Q: The target is CutA, a divalent-cation tolerance protein from Sphingomonas sp. Leaf33, with this sequence: MATIALVHVTFADAAEAERIGSTMIAERLAACVAIHPPCRSIYRWAGKVERGQEVPATFKTAGMRAERLRAAILRLHSFELPVIETVIAEVDAAVERWVGEAIS

The starting binder is this nanobody: QVQLVESGGGLVQAGGSLRLSCAASGIDLRIYLMAWYRQDPGKQRALVARILDEEYTTYDDSVKGRFTISRDNAKNTVHLQMNSLKPEDTAVYYCNAFFIKDLEDYWGQGTQVTVSS

Predicted structure:
Amino acid sequence: MATIALVHVTFADAAEAERIGSTMIAERLAACVAIHPPCRSIYRWAGKVERGQEVPATFKTAGMRAERLRAAILRLHSFELPVIETVIAEVDAAVERWVGEAIS
Amino acid sequence: QVQLVESGGGLVQAGGSLRLSCAASGIDLRIYLMAWYRQDPGKQRALVARILDEEYTTYDDSVKGRFTISRDNAKNTVHLQMNSLKPEDTAVYYCNAFFIKDLEDYWGQGTQVTVSS
């Protein structure tokens, strides 16, 4: 049984998702990023319920790299308080090796 | 050996303009996230504008439409064009270089901007 980290985050728009996503891959902080279709968001902010559109993205990286990836995304992110979530996922050993090689 | 040197600050009347410059040595600006921050007395430094490349810039809401960040790769400089200045823009402005790969920050010593009515 092998594991990797999935790092979930939403971006303000597709351009931000693409730019930050491609940067994380180029810097070897993540093996890949899936940029999803825009979603509608409903959230409470500053005492009000707000509505907007966000672009979800999922990065795959090694468990030991996840905190550095999160910190880099946080620094580049346009939101005041981006929610960046890390989930440990069970994968085939070949996938774990691929991820490890991609970020070495 | 990384050095960032700010210039272009000073005293200006409300409604006026200033152009801040940040000259970098010991680094290639193209591989850094470059930014301008400001610091009000008694407060933490706050982001004003940042640039990864010509297609990816971010501005604090209070300066959108008035300030423009830009990069001159040939001169290894970053600029902040500050138009329609207001007294509340008065602060020390700092140049920042962030090396994404190593999560390392470099800072200039700051340049004072004072906007009088």

Where does it sit?

A: On a largely helical patch, with the target's E16, R19 and I20 on one side and its R68, A72, R75 and L76 on the other. Numbering is sequential along each chain, with no antibody scheme. All structures and outcomes here are computed, and none has been checked by experiment.

Q: What does Y56V do in the binder's CDR2?

A: It brings a large predicted loss. Y56 lies against the target's E16, R19 and I20 and hydrogen-bonds to the backbone of L76. Valine lacks that reach and has no hydroxyl, which may be why the variant has no reliable pose.

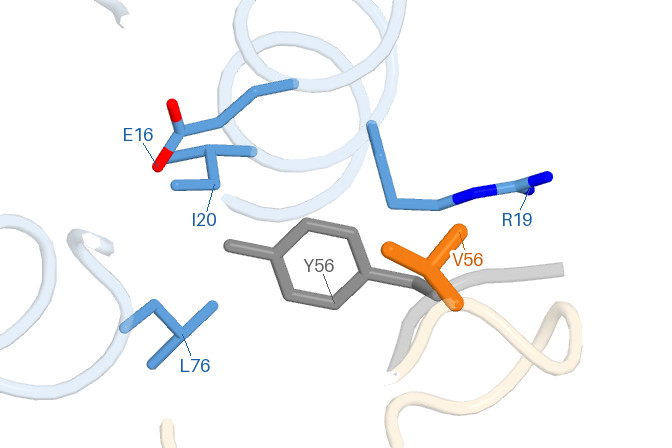
Y56V overlaid on the parent's pose near target E16, R19, I20 and L76, with the old side chain gray, the new one orange and target residues blue. The close-ups each come from a single predicted structure, whose polar contacts are dashed; a bond that most other predictions lack is treated as absent in the text.

Q: And E55L next door?

A: Predicted binding is essentially unchanged. Leucine gives up the salt bridge to target R19, while binder L52 picks up target T23 and binder D102 pairs with target R68. The bridge seems dispensable, and the parent sequence stays.

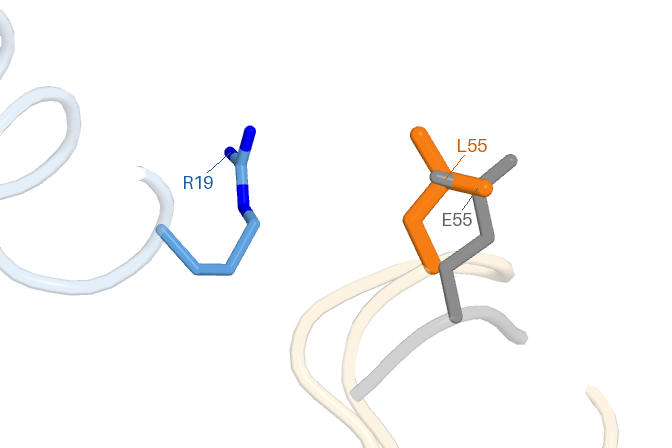
E55L beside target R19.

Q: What about R50L+L103R?

A: This variant underperforms badly in silico. In CDR2, R50 hydrogen-bonds to the target backbone at R75, L76 and H77, which leucine's side chain cannot do. In CDR3, L103 rests on target R68, A71 and A72, where arginine would bring like charges together. No dependable pose emerges, and either edit could be responsible.

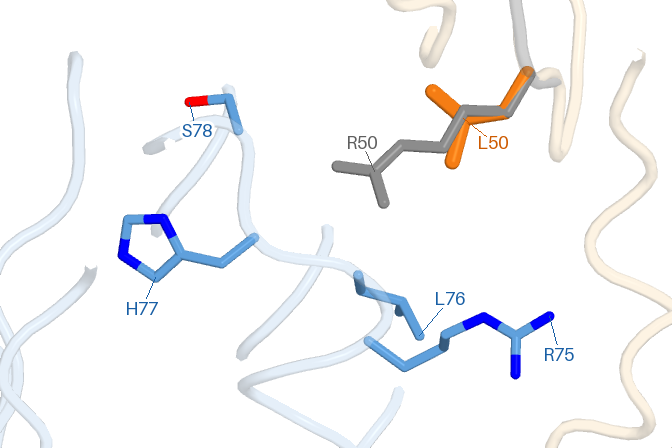
R50L overlaid on the parent's pose, with target R75, L76, H77 and S78.

Q: How does E55D fare?

A: It makes no real difference to predicted binding. The shorter acid only grazes target R19, again suggesting that this salt bridge adds little.

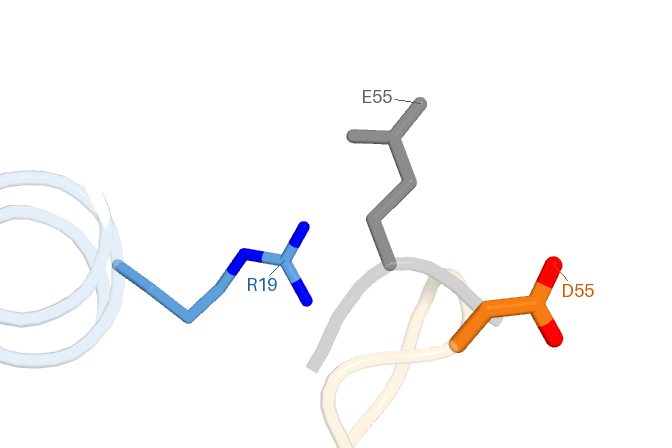
E55D with target R19.

Q: What happens with L33Y in CDR1?

A: It is expected to be a much weaker binder. L33 makes a hydrophobic contact with target L76, and with tyrosine the pose becomes uncertain. The larger, more polar side chain may fit that spot poorly.

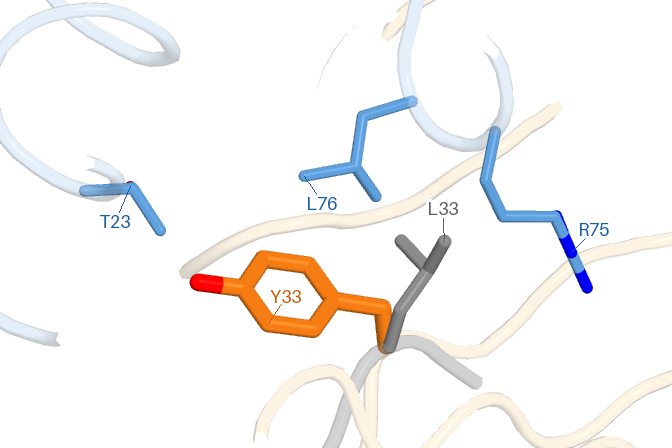
L33Y near target T23, R75 and L76.

Q: And R50D+F98Y?

A: Predicted binding is sharply reduced, with no trustworthy pose. Aspartate cannot donate R50's hydrogen bonds to the target backbone, and tyrosine adds a hydroxyl to the CDR3 ring that lies against target R75. Their effects cannot be separated.

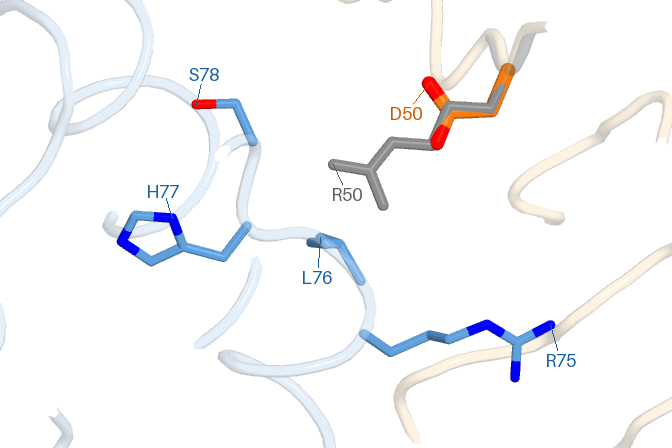
R50D overlaid on the parent's pose, with target R75, L76, H77 and S78.

Q: What does Y56A give?

A: A predicted loss, again without a settled pose. Alanine removes the ring covering target E16, R19 and I20, along with the hydroxyl. Size alone does not explain why it loses less than valine.

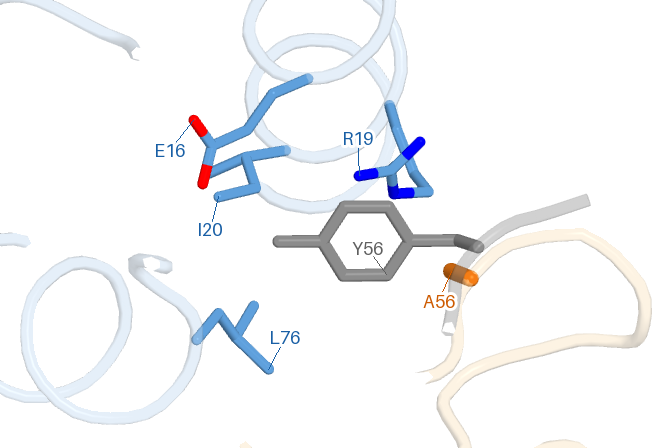
Y56A with target E16, R19, I20 and L76.

Q: What about Y56V+I100V?

A: The pair outperforms the parent sequence in silico and replaces it. V56 trades the target's I20 and L76 for A15, keeping E16 and R19, while binder L52 takes over I20. In CDR3, I100 touches only target L76, whereas V100 also meets T23 and E27. Binder R50 loses its packing on L76 and its hydrogen bond to R75, whose like charge is now close by.

Since Y56V alone is a large predicted loss, I100V makes the difference here, perhaps by letting the loop settle closer to the helix.

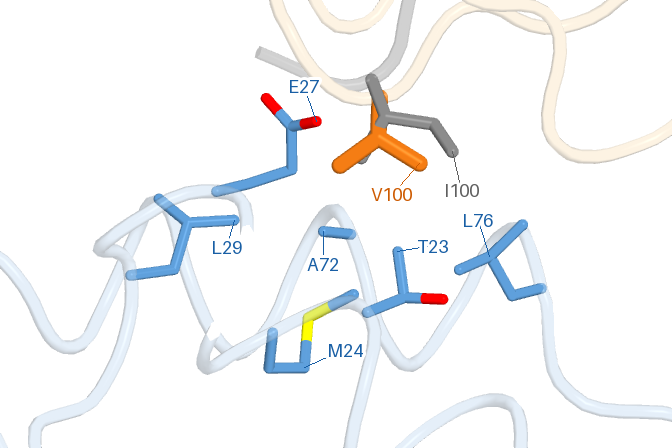
I100V among target T23, M24, E27, L29, A72 and L76.

Q: How does R30S+D102N do?

A: It is predicted to weaken binding greatly, and the pose is no longer well defined. R30 in CDR1 has no lasting target contact, and D102 in CDR3 only brushes target R68. Both lose their charge, but such faint contacts do not explain the result.

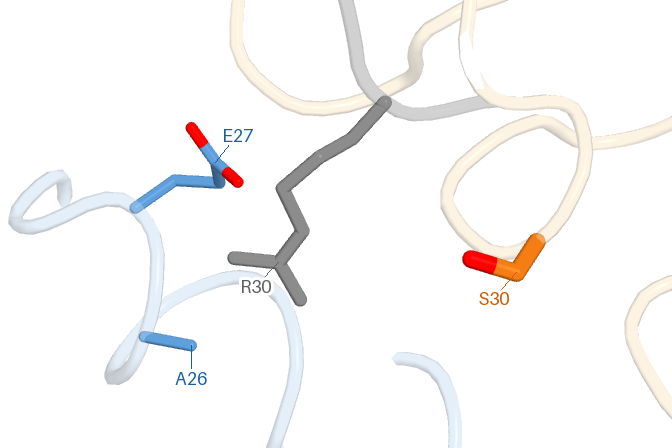
R30S overlaid on the parent's pose, near target A26 and E27.

Q: And Y32N+K101G?

A: This is a predicted gain, and it becomes the parent sequence. In CDR1, Y32 has no steady contact, while N32 lightly touches target T23, E27 and L76. Glycine keeps the backbone hydrogen bond from CDR3 position 101 to target R68, and binder V100 gains target M24. Less bulk, or less positive charge near R68, may help, though neither edit can be credited alone.

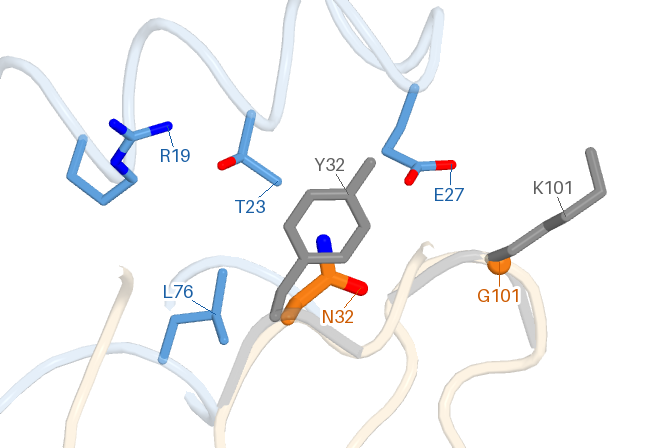
K101G and Y32N, with target R19, T23, E27 and L76.

Q: What does the reversal V100I do?

A: Predicted binding is reduced. Isoleucine keeps target E27 and L76 but loses M24. Despite its extra carbon it reaches less of the target, which suggests that valine fits this space better.

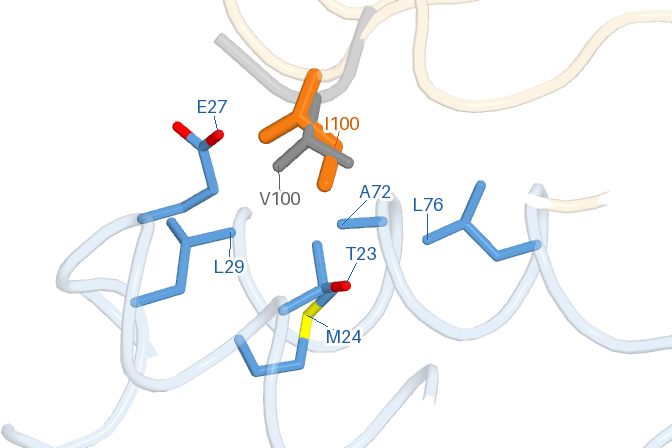
V100I among target T23, M24, E27, L29, A72 and L76.

Q: What comes of N32H+T58Q?

A: A large predicted loss, with no convincing pose. N32 skims target T23, E27 and L76, and T58 in CDR2 skims target S78. Both replacements are bigger and might crowd the rim, but these light contacts leave the cause open.

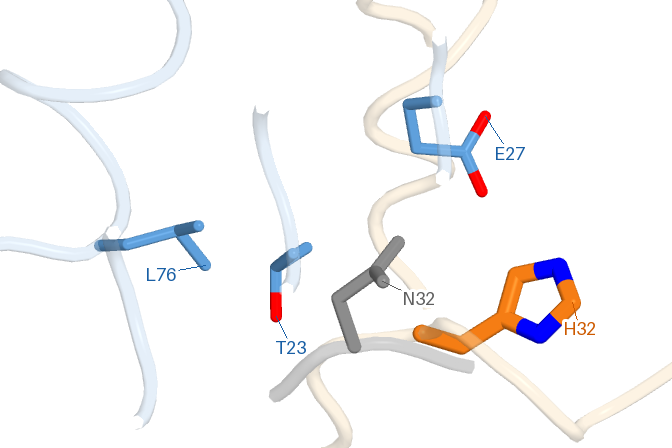
N32H near target T23, E27 and L76.

Q: And R30P+L52I?

A: The variant is expected to be a far weaker binder. Proline, like arginine, only grazes target E27. In CDR2, L52 touches target R19, I20 and L76, but I52 keeps only L76. Binder D53 also stops packing against R19, and V56 loses target A15. Isoleucine's branch near the backbone may disturb CDR2, although the pair does not isolate it.

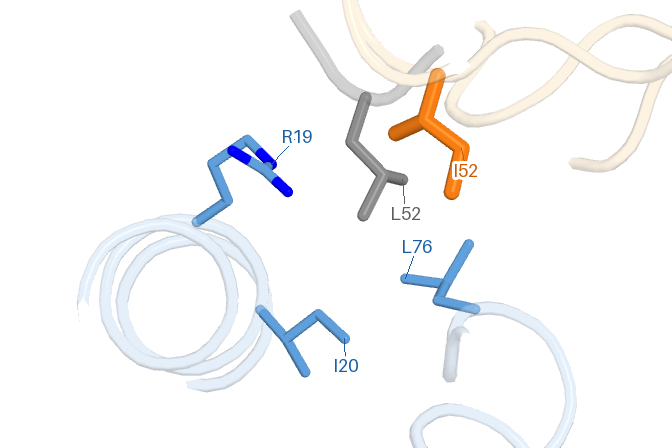
L52I with target R19, I20 and L76.

Q: What does G101A do?

A: Predicted binding is improved, and the edit joins the parent sequence. The backbone hydrogen bond to target R68 persists, and no new contact explains the gain. Alanine may steady the loop, being less flexible than glycine and much smaller than the original lysine.

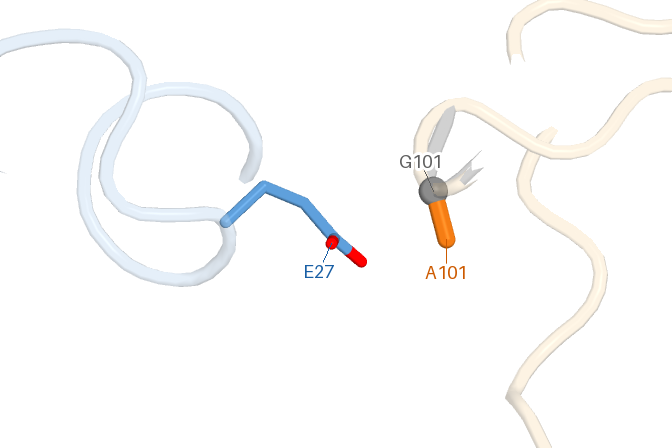
G101A with target E27.

Q: What about F98W?

A: It underperforms heavily in silico. Tryptophan adds target A72 to phenylalanine's contacts with R75 and L76, and binder E55 bridges to target R19. However, binder V100 loses both M24 and L76, so the larger ring probably displaces a more valuable neighbor.

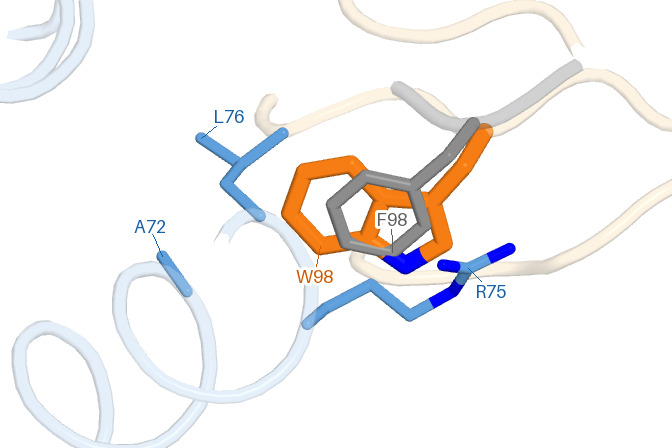
F98W with target A72, R75 and L76.

Q: And L33F+R50K?

A: Together they are predicted to weaken binding. F33 extends beyond target L76 to R19 and T23. K50 keeps the hydrogen bonds to the L76 and H77 backbone and adds one to R75, still near that like charge. Binder Y37 gains a hydrogen bond to R75, and binder L52 makes new contacts with R19 and L76. Yet V100 again loses target M24, which may outweigh these additions. Neither edit can be singled out.

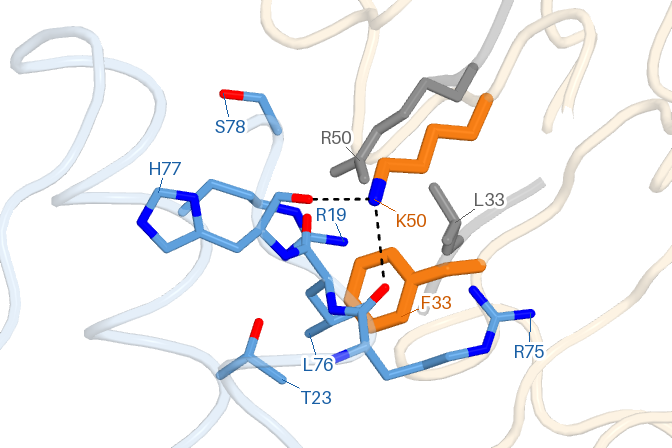
R50K and L33F, with target R19, T23, R75, L76, H77 and S78.

Q: How does D53Q in CDR2 fare?

A: Predicted binding is greatly reduced. D53 both lies against target R19 and forms a salt bridge with it, whereas neutral glutamine holds no steady contact. Binder L52 loses R19 and I20, and V56 loses A15. New contacts from binder E54 to R19, and from L33 and R50 to R75, do not compensate. The aspartate appears to anchor CDR2.

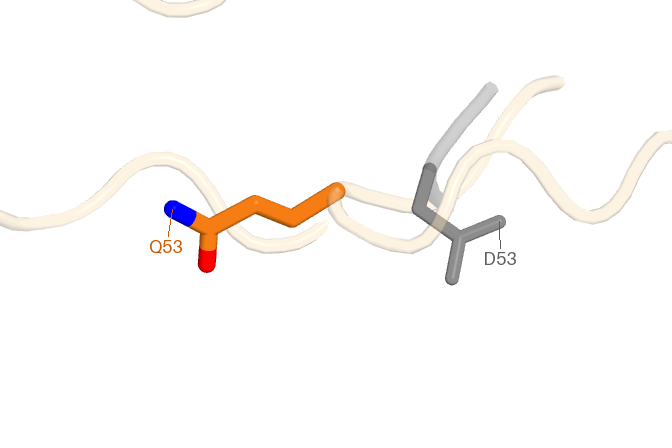
D53Q, with the old binder overlaid on the new pose and no target residue close enough to draw.

Q: What about R30P alone?

A: It is predicted to strengthen binding and is carried forward. R30 has no steady contact in this parent, and P30 only brushes target E27, so any benefit may come from stiffening CDR1. That points to L52I as the likely problem in the earlier pair, though the parent sequence has since gained G101A.

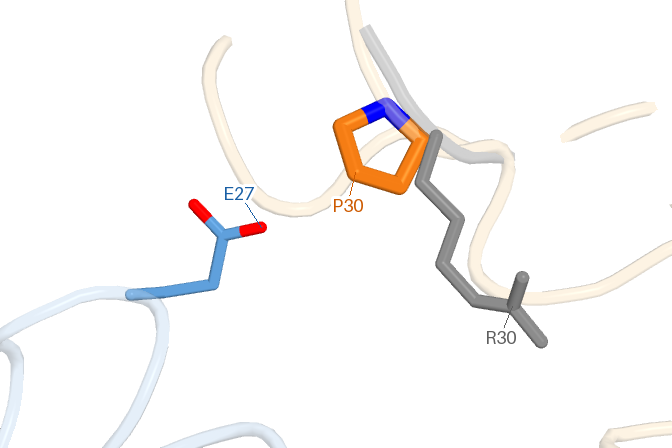
R30P near target E27.

Q: Which design is best overall?

A: The one with R30P+Y32N+Y56V+I100V+K101A relative to the start. It represents a large predicted gain, and its interface is modelled with confidence. Its sequence is: QVQLVESGGGLVQAGGSLRLSCAASGIDLPINLMAWYRQDPGKQRALVARILDEEVTTYDDSVKGRFTISRDNAKNTVHLQMNSLKPEDTAVYYCNAFFVADLEDYWGQGTQVTVSS

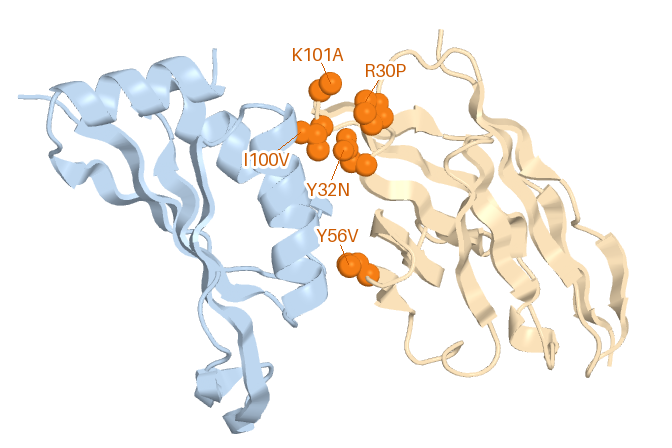
The final complex, with the target pale blue, the binder pale orange and the side chains that differ from the start as orange spheres.

Q: What does this target want from a binder?

A: The predictions favor closely fitted hydrophobic side chains around target L76, supplied by binder L33, F98 and V100, with V100 also reaching M24 and E27. Along the target's A15 to I20, they favor L52 and an aspartate at 53 to pair with R19, while the acid at 55 is optional. Valine at 56 is favored only alongside V100.

The preferred design also keeps R50 donating hydrogen bonds to the target backbone, N96 and D105 engaging target R75, and L103 against R68 and A72. Around these, the predictions favor proline at 30, alanine at 101 and, on less direct evidence, asparagine at 32.

They disfavor larger side chains at 33, 98 and 100, a neutral glutamine at 53, and the paired edits that replace R50. Above all, they suggest avoiding edits that add contacts at the cost of pulling V100 off M24 or CDR2 off R19.